The target was a probable nicotinate-nucleotide adenylyltransferase from bacteria, a member of an enzyme family involved in making NAD.

Target sequence: MKIGILGGSFNPIHIGHIRMGIEVLERLGLDRVELVPAKRPPHKDGSDILPFDLRLELVERAIVGIPGLGSNALEGERAGPSFTCDTLHCYQSRQPKSKISFILGASTFLELPSWRRGVEIPEMASLVVVNRWTASDKVAGFIADHWPGAEPQGEGKWVFSTGQTIDLLDIPRMDIKAGHIRRRWLEKRNLRFLVPQAVEAVLEEKAALVEESWGKRR

The starting design was a minibinder of 93 residues: MKELEKELRELAEMAVNDEITEEEIAEILREIVEEFEEEGKEKGLKTKEDFVDYVFDLLVDRLSKIAENFPDEQKIYDLVFLFYRILMEILEE

Backbone model:
Amino acid sequence: MKIGILGGSFNPIHIGHIRMGIEVLERLGLDRVELVPAKRPPHKDGSDILPFDLRLELVERAIVGIPGLGSNALEGERAGPSFTCDTLHCYQSRQPKSKISFILGASTFLELPSWRRGVEIPEMASLVVVNRWTASDKVAGFIADHWPGAEPQGEGKWVFSTGQTIDLLDIPRMDIKAGHIRRRWLEKRNLRFLVPQAVEAVLEEKAALVEESWGKRR
Amino acid sequence: MKELEKELRELAEMAVNDEITEEEIAEILREIVEEFEEEGKEKGLKTKEDFVDYVFDLLVDRLSKIAENFPDEQKIYDLVFLFYRILMEILEE
């Protein structure tokens, strides 16, 4: 089974996350892409982050009826901080016969060595780096600098001796900022065409809870 | 800023009606950012990114209003992504 993992804060999930999942699923012929909400998103103070259970609910509601997309609550099941290396280990332990691909954007990929055990991640799971066409050469040089054992295969592919790969996919930019959506919600502006209707409905139904994280509506 | 809103309304309507190409949209949005960014700073949009976000908001608002009487919602989604992509390219220049 070929499983892609799309991690994120999902604060909230939006149409960019969903379309990216679908594009990767189809372009690589994966059996599934699972959206994995972070327990505590890294590099943020967390003052504007919705509770994990709410973020997971938003993800679940957003993907209802979309073939090949799923969610996984595993980061909410762990005590303490949750790191990507732990998530990948959990997947490999639970699904030892599956090929796991970790999906990330090019800008995030360029920060990977600063993560906990970040330079080890490409040998723990294959990577799918979603990139704009203009960044391809920067990614190639970055791979050569940090992973000289990754053998180029042409056409945006590298392979490690472990059999893990890095695939650079040039798909249209879909990284709408979740902070932009949160600001619109606070201003009582509609979210149509930025989030699925089911997500907007939950945000309205639970507005008091959402305000505890994002701030009071104006 | 009312002139900015008028120009963005006209742009969104032309895009929905297939009266303008992607390249022409990019040219118009680039000109709008050049023309109105300083007025935006005077009104509290302190960075180019803040201004670009504001422009995106106005376009989404207009597309949402057009969608009230436009049956092809998929085209509206496609235009949201197209406008976003172009604006991010302008921001990164």

The site on the target combined helical residues, including I15, R19, H180 and R184, with loops containing R132, P172 to K177, and R189 to V195. It was rich in positive charge, with hydrophobic side chains at I15, I176, F193 and L194. The binder faced it with helices 3 and 4.

All structures and binding outcomes here were computed, and none was measured in an experiment. Each mutant was made from the best design so far, called the incumbent, and compared with it.

## Mutant 1: positions 57 and 88

With D to E at position 57 and M to G at position 88, the predicted binding outlook was strongly negative. The binder's D57 had hydrogen-bonded to the target's H180 and formed salt bridges with R183, R184 and R189. The longer glutamate kept only the bridges to R183 and R189. Glycine, which tends to destabilize helices, gave up the methionine's packing against the target's R173. Either mutation could have caused the decline.

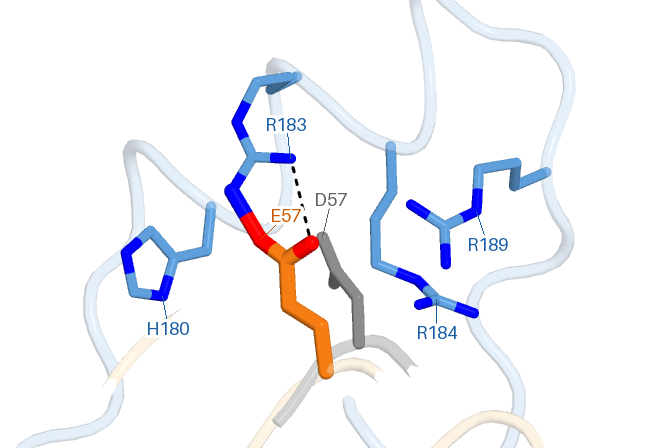
D to E at position 57 beside the target's H180, R183, R184 and R189, with the old side chain gray, the new one orange and target residues blue. Each close-up shows one of several predicted models, with close polar atoms joined by dashes; the discussion ignores those that don't recur across predictions.

## Mutant 2: positions 77, 81 and 89

In this model, Y to I at position 77, F to Y at position 81 and E to R at position 89 appeared to leave the binder far worse at binding. No reliable bound arrangement emerged. Previously, Y77 had rested against the target's I15 and F193, and F81 against I15, G16, R19, M174 and I176, while E89 had no consistent partner. Disturbing this largely hydrophobic patch was a plausible cause, though the mutations were not separated.

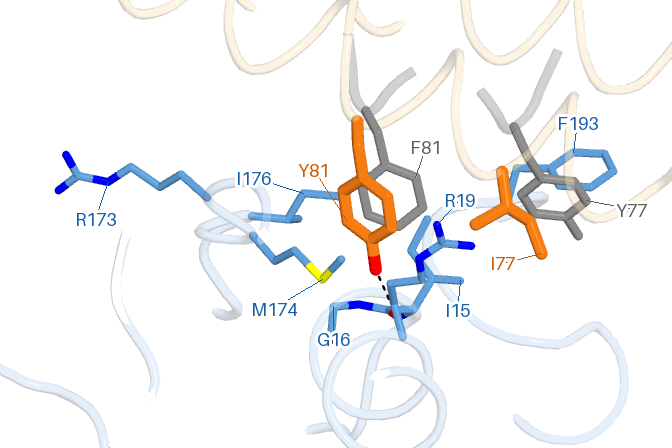
F to Y at position 81 and Y to I at position 77, with the target's I15, R19, M174, I176 and F193.

## Mutant 3: position 88

Benchmarked against the incumbent, the mutant with M to R at position 88 ranked about equally for predicted binding. Arginine lay against the target's R173 as methionine had, but brought positive charge close to R173 and K177. Elsewhere, the binder's D78 gained a salt bridge with the target's R19. Retained packing and the new bridge may have offset the repulsion. The starting design remained the incumbent.

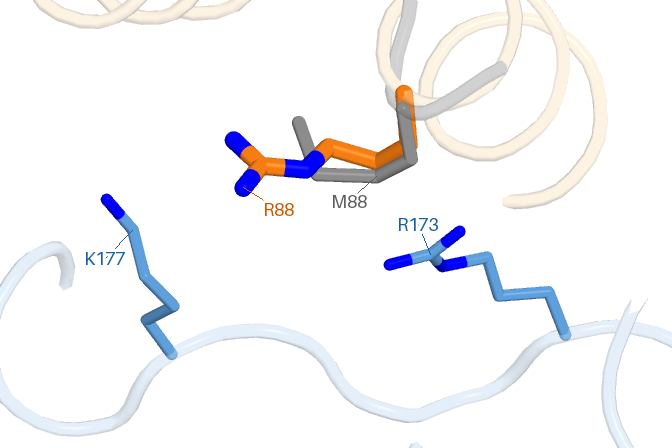
M to R at position 88, with the target's R173 and K177.

## Mutant 4: positions 76 and 92

As for I to V at position 76 and E to R at position 92, the binder ended up binding far worse in the prediction. Valine still touched the target's F193, as isoleucine had. At position 92, however, salt bridges with the target's R132 and R173 gave way to an encounter between like charges. The charge reversal seemed the likelier cause, although it was not tested alone.

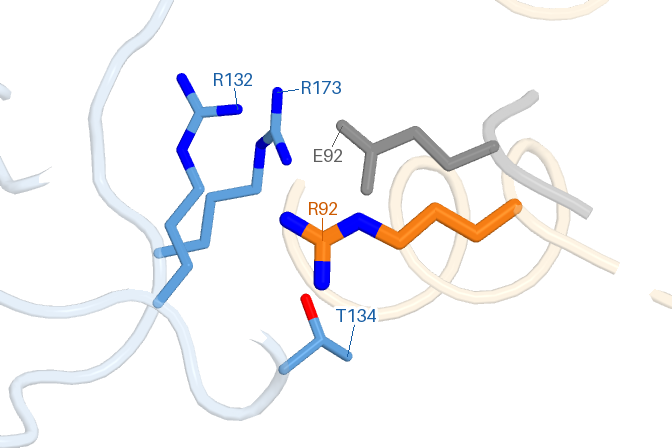
E to R at position 92, with the target's R132, T134 and R173.

## Mutant 5: position 81

For F to L at position 81, the predicted binding outlook was positive. Leucine kept the contacts with the target's I15 and R19 but dropped those with G16, M174 and I176. Meanwhile the binder's V80 reached I15, and its R85 reached P172. A smaller hydrophobic side chain may have let helix 4 settle more comfortably, so that fit mattered more than the extent of one residue's contacts. This mutant became the incumbent.

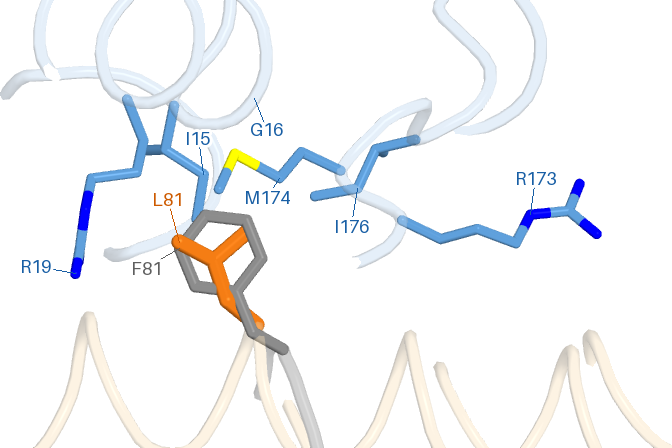
F to L at position 81, with the target's I15, G16, R19, M174 and I176.

## Mutant 6: positions 73, 85 and 92

In this model, E to Y at position 73, R to W at position 85 and E to I at position 92 appeared to weaken binding greatly. Tyrosine stayed against the target's F193 but replaced the salt bridge to R192 with a hydrogen bond. Tryptophan lay against R132, W133 and R173, where arginine had touched P172. Isoleucine lost the bridge to R173 and found no lasting partner. The added aromatic packing apparently could not make up for the losses, which included the bridge from the binder's D53 to the target's K177.

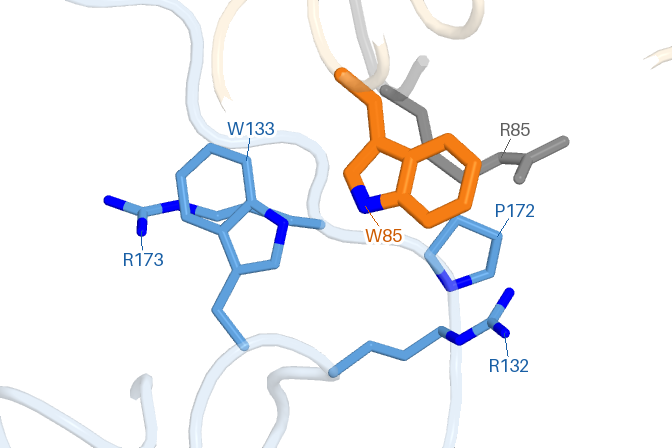
R to W at position 85, with the target's R132, W133, P172 and R173.

## Mutant 7: positions 57, 77 and 88

Against the incumbent, D to Y at position 57, Y to W at position 77 and M to T at position 88 together ranked far lower for predicted binding. The binder could not be placed with any certainty. The mutations removed the charge that paired with the target's R184 and R189, enlarged the ring against I15 and F193, and shortened the side chain against R173. Their separate costs were unknown.

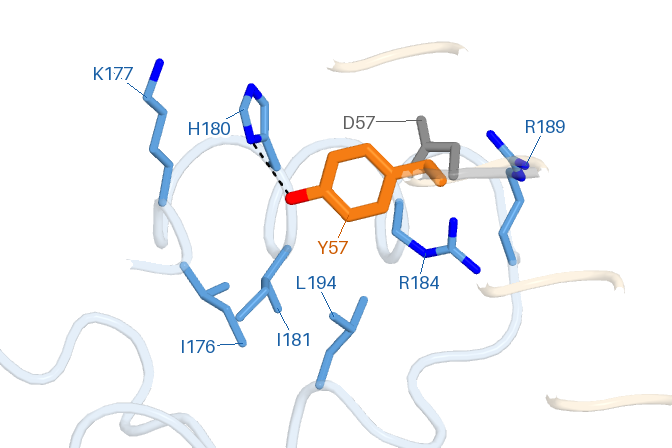
D to Y at position 57, with target residues including H180, R184 and R189.

## Mutant 8: positions 49, 61 and 81

With E to M at position 49, D to N at position 61 and L to E at position 81, the binder ended up with far poorer predicted binding. Its placement was again uncertain. E49 had paired with the target's K177, and D61 with R184 and R189, and neutral replacements could not form such salt bridges. Glutamate also put a charge where leucine had covered the target's hydrophobic I15. Any of these could have contributed.

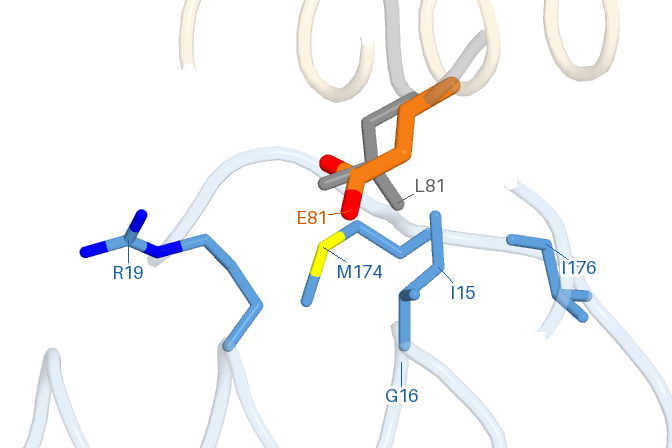
L to E at position 81, with the target's I15, G16, R19, M174 and I176.

## Mutant 9: positions 53 and 60

For D to Y at position 53 and V to L at position 60, the predicted binding outlook was negative. Tyrosine exchanged a salt bridge with the target's K177 for packing against H180. Leucine kept valine's contact with L194 and also reached R184. The extra bulk may have been a poor trade for a charge pair on so positive a surface. The incumbent still differed from the start only by L81.

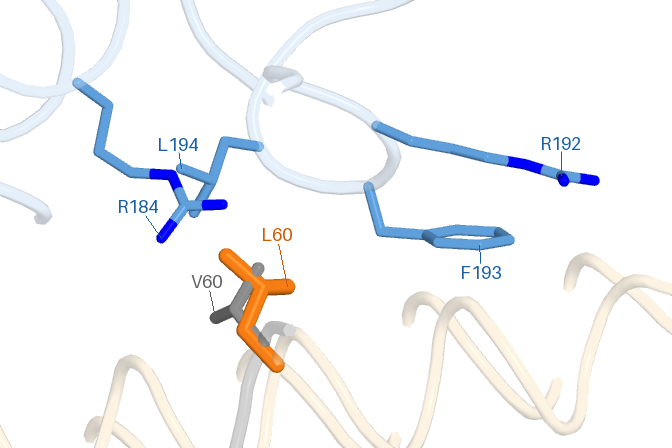
V to L at position 60, with the target's R184, R192, F193 and L194.

## Mutant 10: position 57

In this model, D to P at position 57 appeared to leave the binder much worse at binding. No convincing complex was obtained. Proline could supply neither the aspartate's hydrogen bond to the target's H180 nor its salt bridges with R184 and R189. Lacking a backbone amide hydrogen, it may also have distorted helix 3.

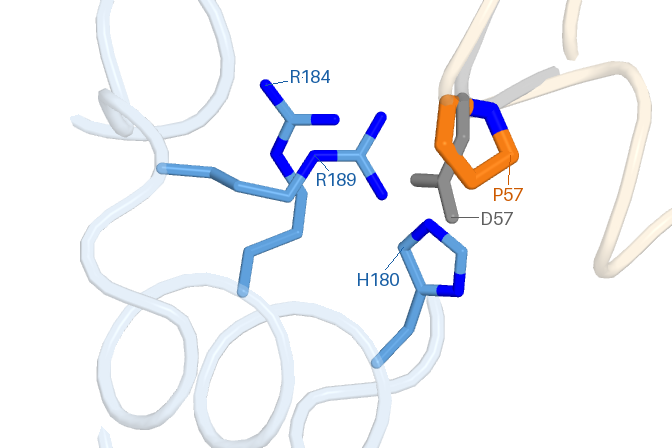
D to P at position 57, overlaid on the incumbent's pose, with the target's H180, R184 and R189.

## Mutant 11: positions 85 and 92

Compared with the incumbent, the mutant with R to L at position 85 and E to Q at position 92 ranked far lower for predicted binding. Leucine contacted the target's R173 in place of P172. Glutamine only grazed R173, whereas glutamate had formed a salt bridge with it and leaned on W133. Since glutamine resembles glutamate in size, the result suggested that charge mattered here, though position 85 could have shared the blame.

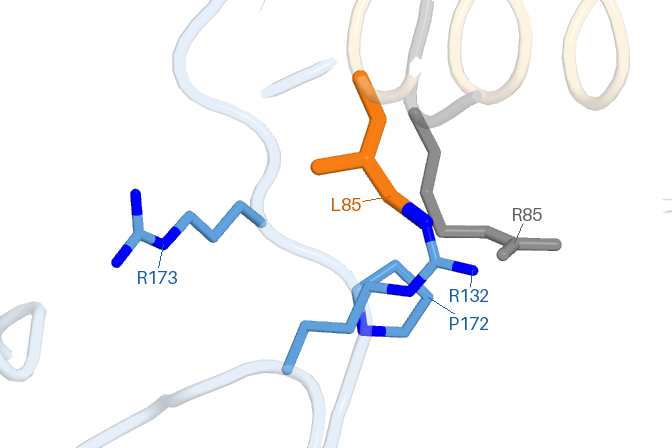
R to L at position 85, with the target's R132, P172 and R173.

## Mutant 12: positions 49, 56 and 80

As for E to W at position 49, F to Y at position 56 and V to Y at position 80, predicted binding ended up far worse. No dependable docking was found. Tryptophan removed the charge facing the target's K177, position 56 gained a hydroxyl near H180 and L194, and a large ring replaced the valine against I15. Crowding and lost charge pairing were both possible explanations.

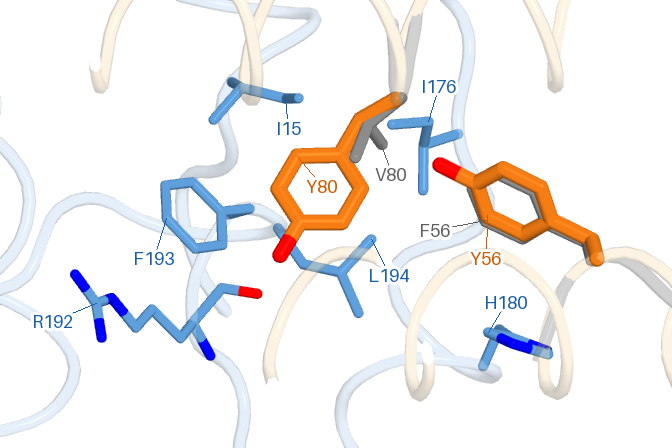
V to Y at position 80 and F to Y at position 56, overlaid on the incumbent's pose, with the target's I15, I176, H180, F193 and L194.

## Mutant 13: position 64

For S to W at position 64, the predicted binding outlook was sharply negative. The small serine had hydrogen-bonded to the target's N190, and with tryptophan the binder had no well-defined position on the target. The double ring was probably too large to fit beside this loop.

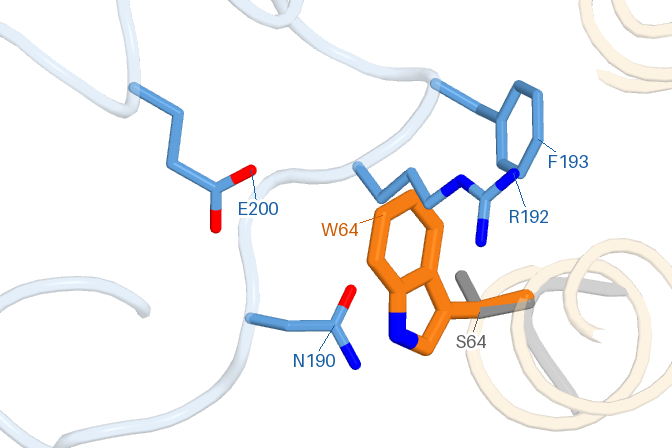
S to W at position 64, overlaid on the incumbent's pose, with the target's N190, R192, F193 and E200.

## Mutant 14: position 80

In this model, V to Y at position 80 appeared to make binding far worse. Valine had sat against the target's I15, and tyrosine left the bound arrangement unresolved, probably because there was too little room for it. This mutation alone was therefore enough to produce the kind of decline seen in mutant 12, though that did not show the other two mutations to be harmless.

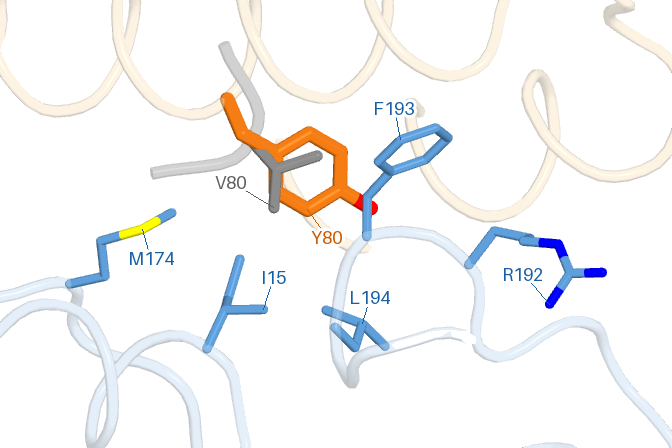
V to Y at position 80, with the target's I15, M174, R192, F193 and L194.

## Mutant 15: positions 64 and 84

Benchmarked against the incumbent, the mutant with S to H at position 64 and Y to N at position 84 ranked higher for predicted binding. Histidine traded serine's hydrogen bond to the target's N190 for one to the backbone of R192, and nestled against N190, R192 and F193. Asparagine lost tyrosine's hydrogen bonds to D175 but still touched I176. The binder's R85 and M88 gained contacts with the target's R173 and K177, respectively. A closer fit at either mutated position could explain the gain. Both mutations joined L81 in the new incumbent.

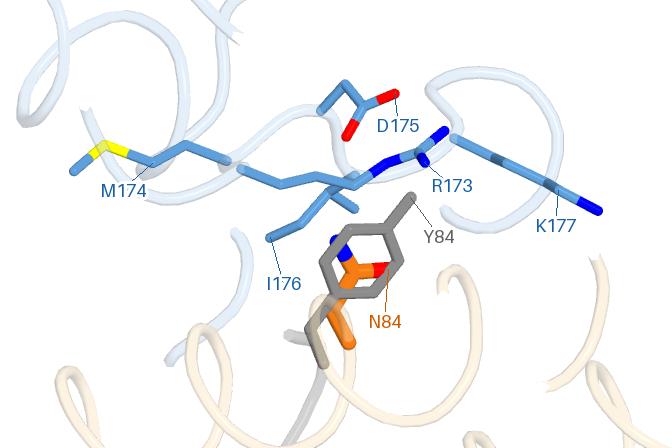
Y to N at position 84, with the target's R173, M174, D175, I176 and K177.

## Mutant 16: positions 57 and 92

With D to S at position 57 and E to K at position 92, the binder ended up binding worse in the prediction. Serine kept hydrogen bonds to the target's R184 and R189, but lost the charge pairing and the contact with H180. Lysine gave up the salt bridges to R132 and R173 and placed a like charge near R173. Both mutations plausibly reduced attraction to the basic site, and neither was kept.

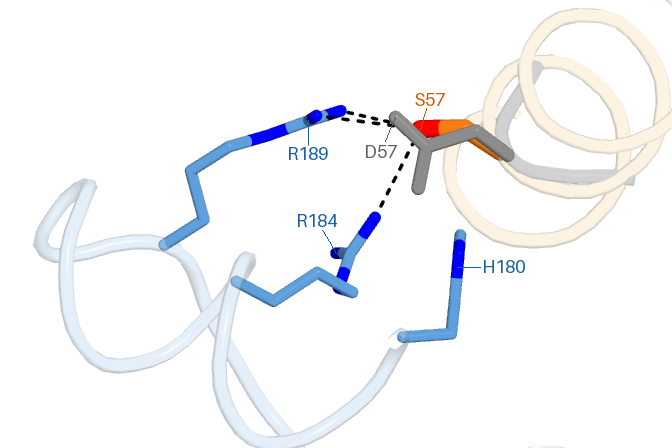
D to S at position 57, with the target's H180, R184 and R189.

## Mutant 17: positions 64, 73 and 88

For H to Q at position 64, E to H at position 73 and M to R at position 88, the predicted binding outlook was positive. Glutamine lost the contact with the target's F193 but hydrogen-bonded to the backbone of both N190 and R192. Histidine at 73 stayed against F193 and swapped the salt bridge to R192 for a hydrogen bond. Arginine retained methionine's packing against R173 and K177 despite their like charges. Because that mutation had been neutral in mutant 3, the gain perhaps arose at position 64 or 73, though the background had since changed. All three were carried forward.

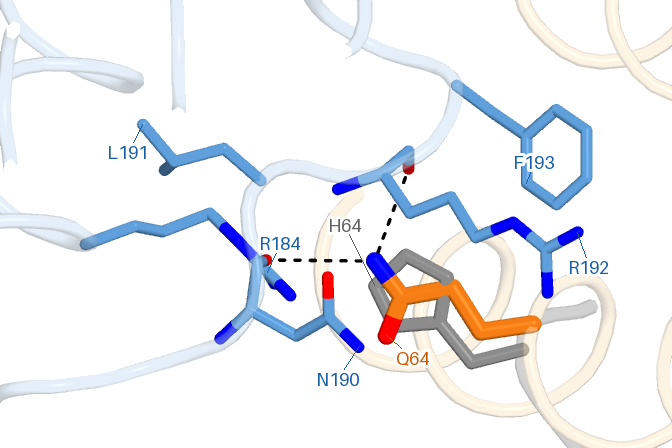
H to Q at position 64, with the target's R184, N190, L191, R192 and F193.

## The resulting design and its interface

Mutant 17 was the best design overall, differing from the start by Q64, H73, L81, N84 and R88. Its predicted binding was far better than that of the start, and its interface was modelled with confidence.

Final sequence: MKELEKELRELAEMAVNDEITEEEIAEILREIVEEFEEEGKEKGLKTKEDFVDYVFDLLVDRLQKIAENFPDHQKIYDLVLLFNRILREILEE

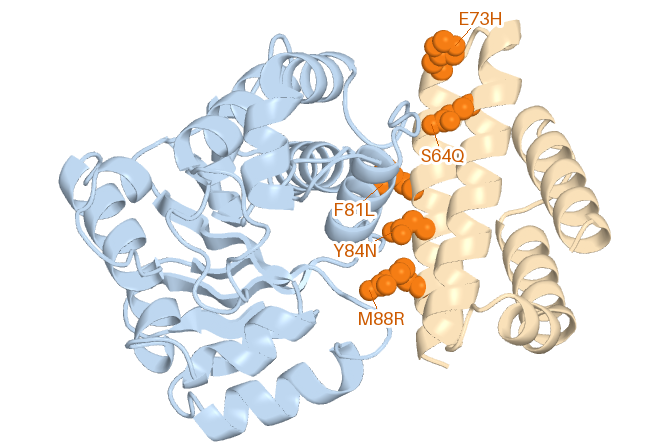
The whole final complex, with the target pale blue, the binder pale orange and side chains that differ from the start as orange spheres.

The predictions favored acidic binder residues opposite the target's positive charges: E49 and D53 at K177, D57 and D61 at R184 and R189, D78 at R19, and E92 at R132 and R173. Every mutant that altered D57 or E92 fared worse, although most carried other mutations too. The charge preference was not absolute, since the best design accommodated H73 and R88.

They also favored closely fitted hydrophobic packing, with the binder's F56 and V60 on the target's L194, its A67, I76 and Y77 on F193, and its V80 and L81 on I15. Leucine in place of phenylalanine at 81 was the only improvement traced to a single mutation. At position 64, a medium-sized polar side chain able to hydrogen-bond to the target's loop backbone appeared suitable, and asparagine sufficed at 84. The choices to avoid, by these predictions, were very bulky rings at positions 64 and 80, proline at 57, and removal or reversal of the negative charge at 57 and 92.